User: The target is an ASCH domain-containing protein.

Target sequence: MIYKAISLKQPWANLVASGKKAIETRKWKTNYRGDLVICSSKKPDIHPAGYALCIAELYHIEPMKKNHERHACIKVYPGAYSWFLKNIRPISPIIPVKGQLGIFDLKL

Starting minibinder: SELAFLRRELDRMLGMTDDEMRDLLKTRPDETMRILHRIVMQLMAGGLTQTPAQADRFMEIMTLAPEAMEAADEAENENNQ

This is the structural model for those sequences.
Amino acid sequence: MIYKAISLKQPWANLVASGKKAIETRKWKTNYRGDLVICSSKKPDIHPAGYALCIAELYHIEPMKKNHERHACIKVYPGAYSWFLKNIRPISPIIPVKGQLGIFDLKL
Amino acid sequence: SELAFLRRELDRMLGMTDDEMRDLLKTRPDETMRILHRIVMQLMAGGLTQTPAQADRFMEIMTLAPEAMEAADEAENENNQ
Repeated sequence: MIYKAISLKQPWANLVASGKKAIETRKWKTNYRGDLVICSSKKPDIHPAGYALCIAELYHIEPMKKNHERHACIKVYPGAYSWFLKNIRPISPIIPVKGQLGIFDLKL
Repeated sequence: SELAFLRRELDRMLGMTDDEMRDLLKTRPDETMRILHRIVMQLMAGGLTQTPAQADRFMEIMTLAPEAMEAADEAENENNQ
């Protein structure tokens, strides 16, 4: 099965997988909507670095606002877009992956 | 103990100015990010607690980390828009 995927650094990848971070932030946007595999970047090198953790549905993107900060787990910054996530589904057991920049294709 | 160590580190960082915290992140980036990650895991698990003011300050500290900006910016050069 081939999925669209993105990489996040820790601790934010774990925060998405736990459901505490329902908004990802980027300084860019995409027309893609649908499932994204959330991968933990290899740095910092602390478990579960280098793994696919969960699948989330990307359903909306808009410029980041102050009231997004709680669910984004980061303060607003210039040029930020909020990427709204829902339907978090854990990958169990987690799967080792080689992450890439941006949205990339991942075979699971 | 791990919790005692992380409690002391969290309290120390909460008392830092932004410039002190930026300097720590610059001079000891890997060590500092590992400590911050371990703190976040204990906050999620309930092993550490914070007042609302402390939680707001901690979010500010996390936003100073280059990894936060790197995660936000890395794909800008690689993705279509």

All structures and binding effects here are computed, not measured.

In the first round, does the binder bind the target better with M41L and N80Q?

Advisor: No, it is predicted to bind worse. The binder's Met41, on helix 3, rests against target Asn14, which the shorter, branched leucine only grazes. In the binder's tail, Asn80 brushes target Lys29, whereas Gln80 lies against target Leu101. Lost reach at position 41 may outweigh that gain, though the changes are not separated. The starting design remains the reference, meaning the best design so far, on which each round builds.

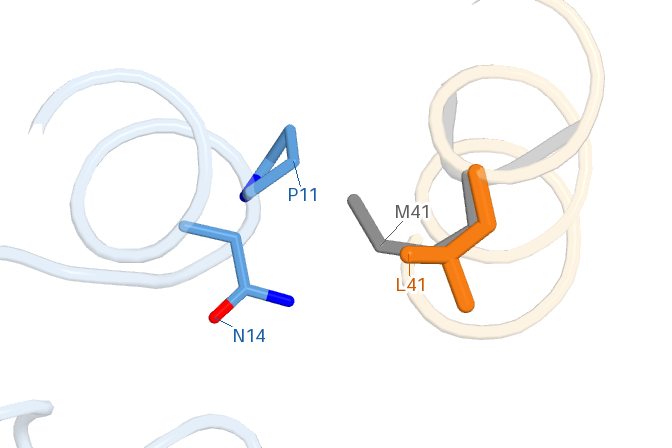
M41L beside target Pro11 and Asn14, with the old side chain gray, the new one orange and target residues blue. Dashes in these pictures mark polar contacts in a single prediction; the discussion ignores those that don't recur across predictions.

User: Does D56Q favour binding or disfavour it?

Advisor: It disfavours it, in the predictions. Asp56, on binder helix 4, forms a salt bridge with target Lys75, and with glutamine the binder has no reliable placement. Glutamine is polar but neutral, so the missing negative charge is a likely cause.

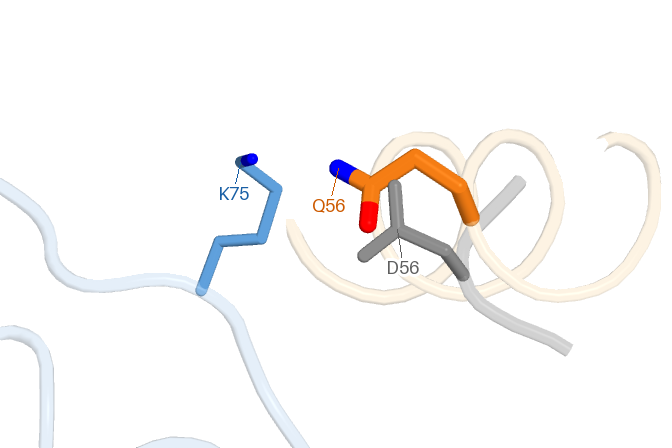
D56Q beside target Lys75.

User: Indicate whether M41F raises, lowers or preserves binding.

Advisor: It lowers predicted binding. Phenylalanine only skims target Asn14, where methionine sits snugly. The binder also shifts, so its Asp56 loses the bridge to target Lys75 and its Met59 leaves target Glu69 and Cys73. Together with the leucine result, this suggests that position 41 suits a flexible, unbranched chain, and that being hydrophobic is not enough.

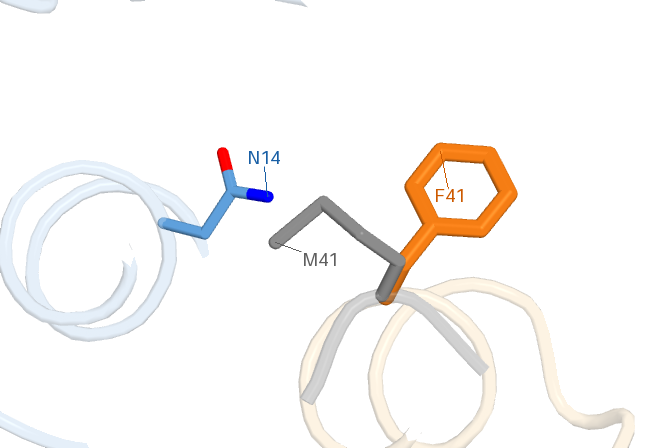
M41F near target Asn14, with the old binder laid onto the new pose.

User: Tell me if Q50L with M62L compromises binding.

Advisor: Yes, modelled binding is compromised. Binder position 50, in a loop, makes no lasting contact either way. On helix 4, Met62 touches target Pro11 and Trp12, while leucine keeps only Trp12. As the binder moves, its Met33 gains target Pro44 and its Met59 loses target Glu69. M62L is the likelier cause because it sits at the interface, but it is not tested alone.

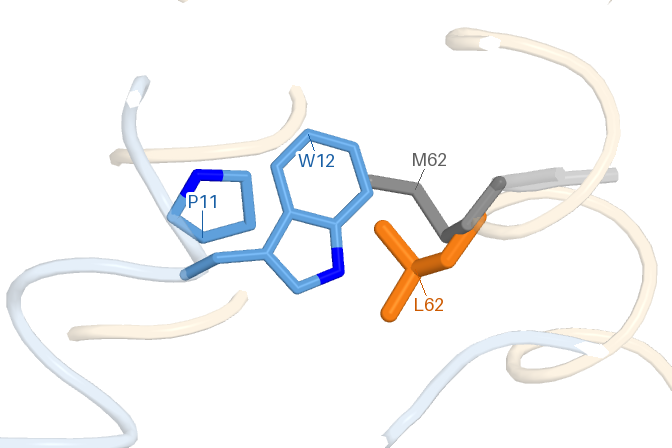
M62L with target Pro11 and Trp12.

User: Is M62Y with E70Q an upgrade over the reference?

Advisor: No, it is a large predicted downgrade. In the reference, binder Met62 meets target Pro11 and Trp12, and binder Glu70, further along helix 4, forms a salt bridge with target Lys9. The variant cannot be placed with confidence. Tyrosine may crowd the site, and glutamine removes a charge, but their shares of the loss are unknown.

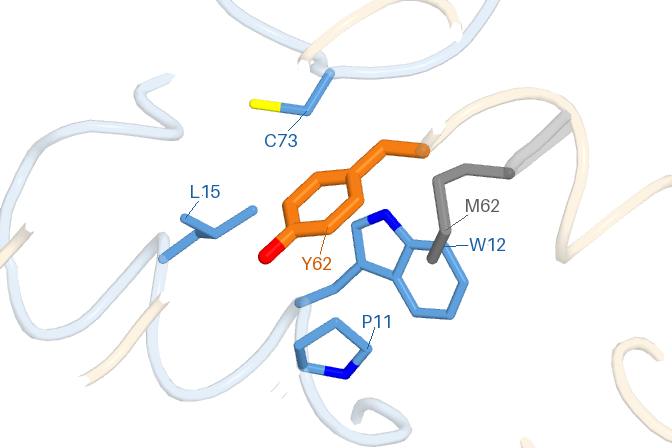
M62Y among target Pro11, Trp12, Leu15 and Cys73.

User: Could you check whether M62L with A75Y gives the target a stronger partner?

Advisor: No, a far weaker one is predicted. The changes replace Met62, against target Pro11 and Trp12, and little Ala75, late in helix 4 against target Trp28. No dependable arrangement emerges to show new contacts. The loss exceeds that of the earlier round with M62L, hinting that a bulky tyrosine at position 75 adds harm.

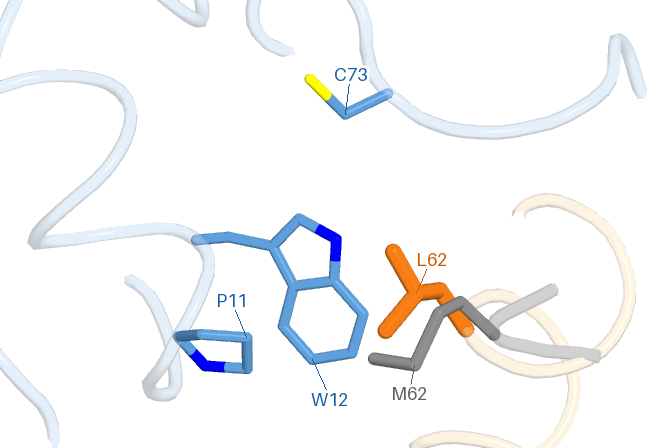
M62L near target Pro11, Trp12 and Cys73.

User: Does the binder bind better with M59A?

Advisor: No, it is expected to bind far worse. Met59 reaches from binder helix 4 across target Glu69, Cys73, Ile74 and Lys75. Alanine's methyl group cannot span such a surface, and the binder's placement becomes uncertain. Since this change stands alone, it points to Met59 as an anchor.

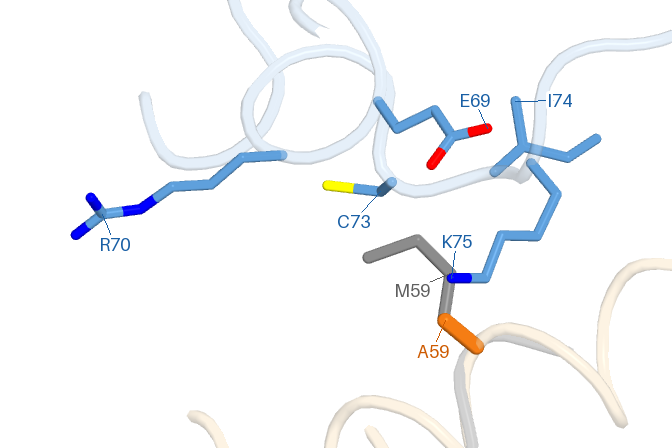
M59A laid onto the earlier pose, with target Glu69, Arg70, Cys73, Ile74 and Lys75.

User: Does H37M favour binding or disfavour it?

Advisor: It disfavours computed binding. His37, on binder helix 3, lies against target Gln10, Pro11 and Ile46. Methionine meets the same residues from a shifted pose, so the contacts do not explain the loss. Possibly a flat, rigid ring fits here better than a flexible chain.

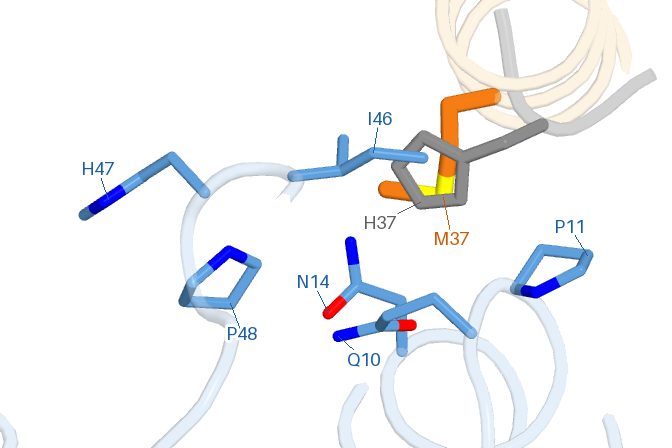
H37M among target Gln10, Pro11, Asn14, Ile46, His47 and Pro48.

User: Indicate whether T63E with A72E raises, lowers or preserves binding.

Advisor: It lowers predicted binding sharply. Binder Thr63, on helix 4, nestles against target Ile74 and Lys75 and hydrogen-bonds to the Lys75 backbone. Binder Ala72 merely grazes target Lys27. With both glutamates there is no trustworthy pose. Losing threonine's close polar fit seems the likelier cause, although A72E may contribute.

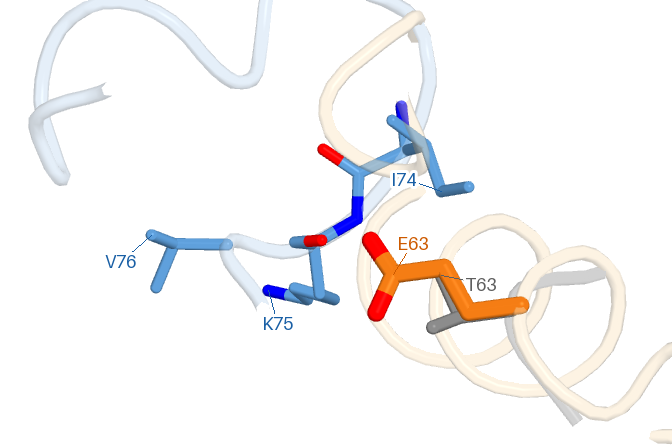
T63E laid onto the earlier pose, with target Ile74, Lys75 and Val76.

User: Tell me if E67I with E70D compromises binding.

Advisor: No, predicted binding is about the same. Both helix 4 glutamates touch target Lys9, Glu70 through a salt bridge. The pose shifts, and neither replacement holds a steady contact. These Lys9 contacts therefore look dispensable, perhaps because water competes well for the charged groups. Neither change is carried forward.

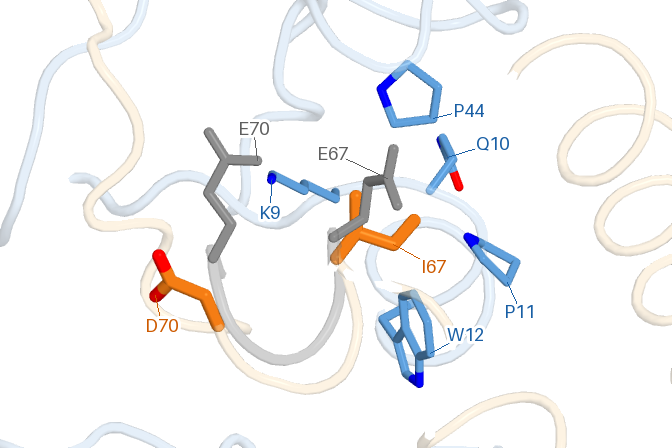
E67I and E70D with target Lys9, Gln10, Pro11, Trp12 and Pro44.

User: Is T63L an upgrade over the reference?

Advisor: No, it is a large downgrade in modelled binding. Threonine's fit against target Ile74 and Lys75 gives way to an uncertain pose. Leucine is larger and has no hydroxyl to offer the target backbone, so size, the lost hydrogen bond or both may be responsible.

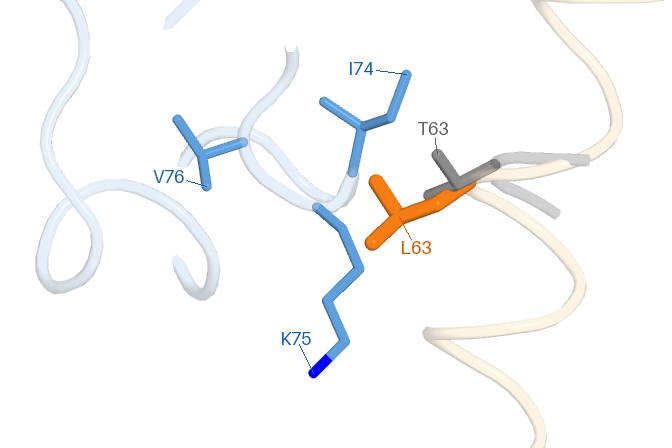
T63L laid onto the earlier pose, beside target Ile74, Lys75 and Val76.

User: Could you check whether T63Q with N79Y makes a stronger partner?

Advisor: No, a weaker one is expected. Binder Gln63 touches target Cys73 and Ile74 but lacks threonine's hydrogen bond to target Lys75. In the tail, Tyr79 brushes target Thr30 and Ile103, where Asn79 has no stable partner. The binder shifts, its Met44 gaining target Ser18 and its Met59 losing target Lys75. Every replacement tried for Thr63 is longer, which suggests a need for a short side chain as well as a polar one.

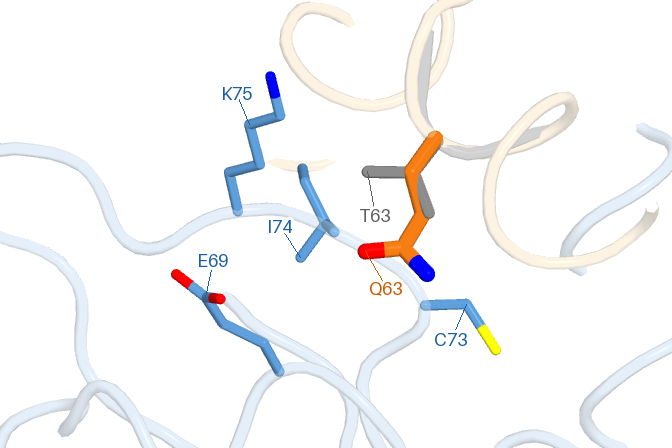
T63Q with target Glu69, Cys73, Ile74 and Lys75, the old binder laid onto the new pose.

User: Does the binder bind better with H37F?

Advisor: Yes, it is predicted to bind better. Phe37 keeps histidine's contacts with target Gln10, Pro11 and Ile46 and adds target Asn14 and Pro48. The pose adjusts, bringing binder Met33 against target Pro44. Aromatic rings stack well on prolines, which could explain why a larger, less polar ring helps where methionine does not. The H37F design becomes the reference.

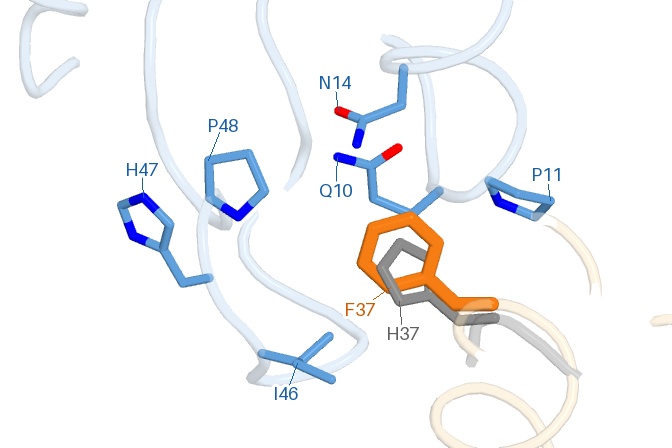
H37F among target Gln10, Pro11, Asn14, Ile46, His47 and Pro48.

User: Does V40F favour binding or disfavour it?

Advisor: It strongly disfavours predicted binding. Val40, on binder helix 3, fits against target Pro11 and Leu15, and with phenylalanine no convincing pose is found. This spot probably has room only for a compact side chain, so a ring would push the surfaces apart. Valine stays.

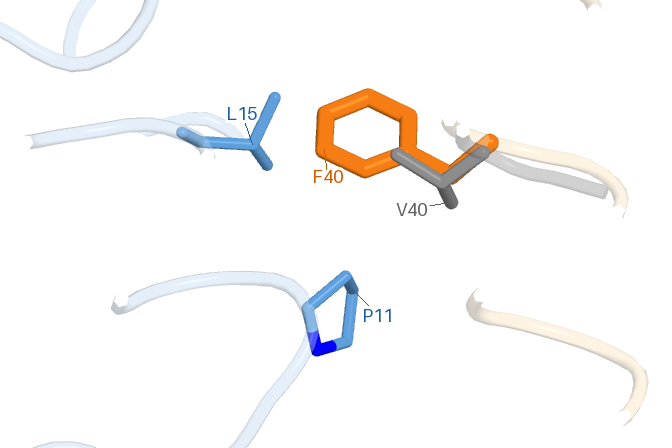
V40F laid onto the earlier pose, with target Pro11 and Leu15.

User: Indicate whether M62Q with P66S raises, lowers or preserves binding.

Advisor: It raises computed binding. Binder Met62 presses on target Pro11 and Trp12, whereas Gln62 only skims them, along with target Leu15 and Cys73. Binder Ser66 settles against Trp12, where Pro66 has no steady contact. In the shifted pose, binder Asp73 forms a salt bridge with target Lys9, and binder Asn77 leaves target Leu101. Proline disrupts helical hydrogen bonding, so removing it may let helix 4 sit better, but neither change can be credited alone. Both join H37F in the reference.

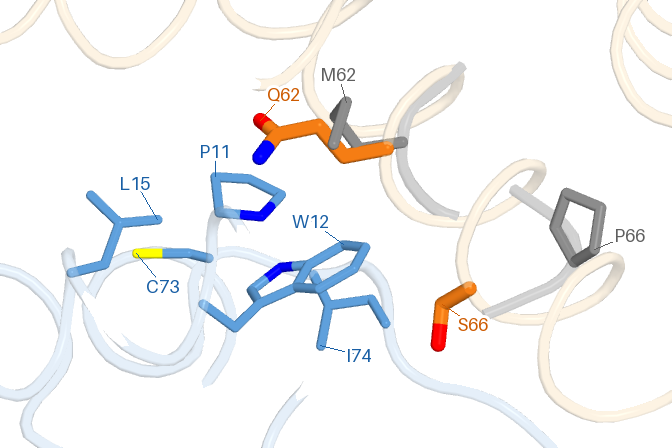
M62Q and P66S with target Pro11, Trp12, Leu15, Cys73 and Ile74.

User: Tell me if R34K with E67M compromises binding.

Advisor: It doesn't; it is predicted to strengthen it. On binder helix 3, Arg34 only brushes target Pro44 and Asp45, while Lys34 lies along target Asp45 and Ile46 and hydrogen-bonds to the Asp45 backbone. Binder Glu67 has no stable contact in this reference, and Met67 just reaches target Tyr77. Binder Met33 also gains target Trp12. Lysine's smaller charged tip may suit this target loop, though its effect is not isolated. Both changes are carried forward.

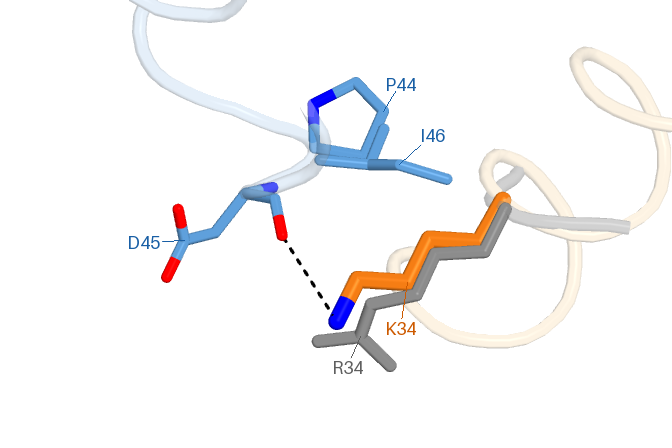
R34K beside target Pro44, Asp45 and Ile46.

User: Is N77Y with Q81F an upgrade over the reference?

Advisor: No, the predictions make it a sideways move. Binder Asn77 is back against target Leu101 in this reference, and tyrosine keeps that contact. Binder position 81 stays unengaged either way. A hydrogen bond appears between binder Gln62 and target Trp12 without evident benefit. The tail's aromatic rings seem to find little new surface, and the reference stands.

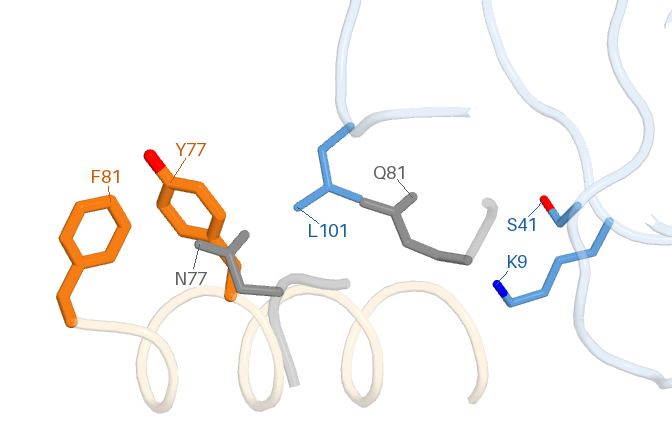
N77Y and Q81F with target Lys9, Ser41 and Leu101.

User: Could you check whether M33E with N80H makes a stronger partner?

Advisor: No, a weaker one, as modelled. Met33, on binder helix 3, touches target Trp12 and Pro44, and glutamate retains only Pro44. Binder position 80 has no steady contact before or after. The probable cost is a charge placed beside nonpolar rings, along with the lost tryptophan contact. Neither change is kept.

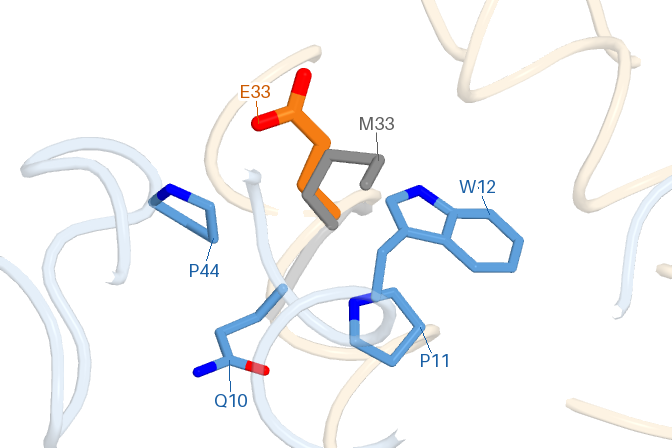
M33E with target Gln10, Pro11, Trp12 and Pro44.

User: Does the binder bind better with D56R and E78W?

Advisor: No, predicted binding is worse. Binder Arg56 loses aspartate's salt bridge to target Lys75 and finds no other partner, while tail position 78 makes no lasting contact in either form. Although the changes are paired, the result agrees with D56Q in suggesting that position 56 needs a negative charge. The reference is unchanged.

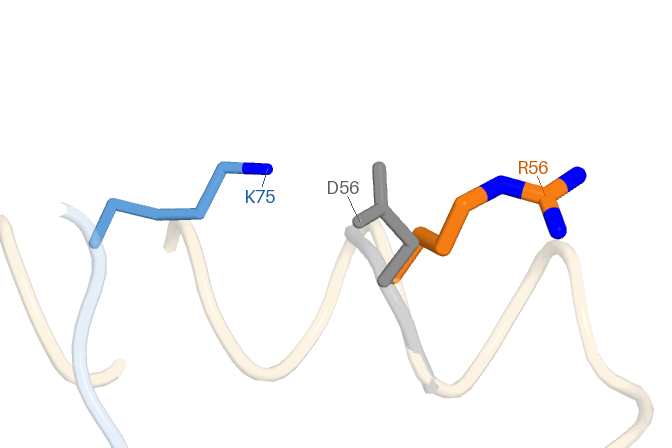
D56R beside target Lys75.

User: Which design is best overall, and what does this target want from a binder?

Advisor: The best carries R34K, H37F, M62Q, P66S and E67M. It is predicted to bind far better than the starting design, with a confidently modelled interface.

Final sequence: SELAFLRRELDRMLGMTDDEMRDLLKTRPDETMKILFRIVMQLMAGGLTQTPAQADRFMEIQTLASMAMEAADEAENENNQ

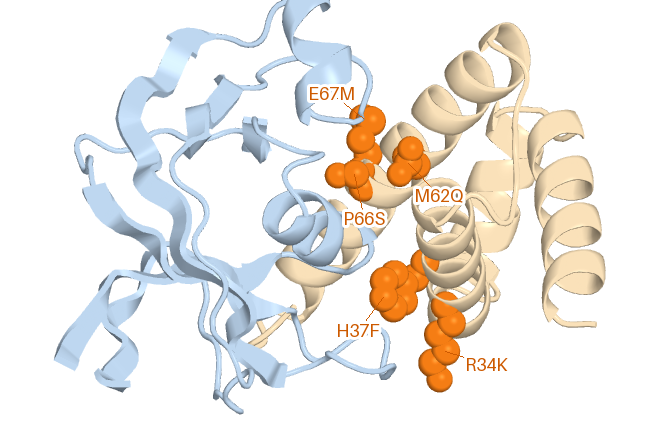
The whole final complex, with the target pale blue, the binder pale orange and the side chains that differ from the start as orange spheres.

The predictions favour an interface carried by binder helices 3 and 4. On helix 3, they favour an aromatic Phe37 against target Pro11, Ile46 and Pro48, a compact Val40 against target Pro11 and Leu15, and flexible methionines at 33 and 41, facing target Trp12 and Asn14 respectively. Binder Lys34, introduced together with Met67, adds a hydrogen bond to the target backbone at Asp45.

On helix 4, they favour a negative Asp56 for target Lys75, a long, hydrophobic Met59 across the surface around target Cys73, and a short, hydroxyl-bearing Thr63 for the backbone of target Lys75. Binder Gln62 and Ser66 are favoured as a pair near target Trp12.

They disfavour bulk at binder position 40, longer side chains at 63, trimming Met59, a ring or probably a branch at 41, losing the negative charge at 56 and probably adding one at 33. Aromatic residues in the tail bring no evident predicted gain.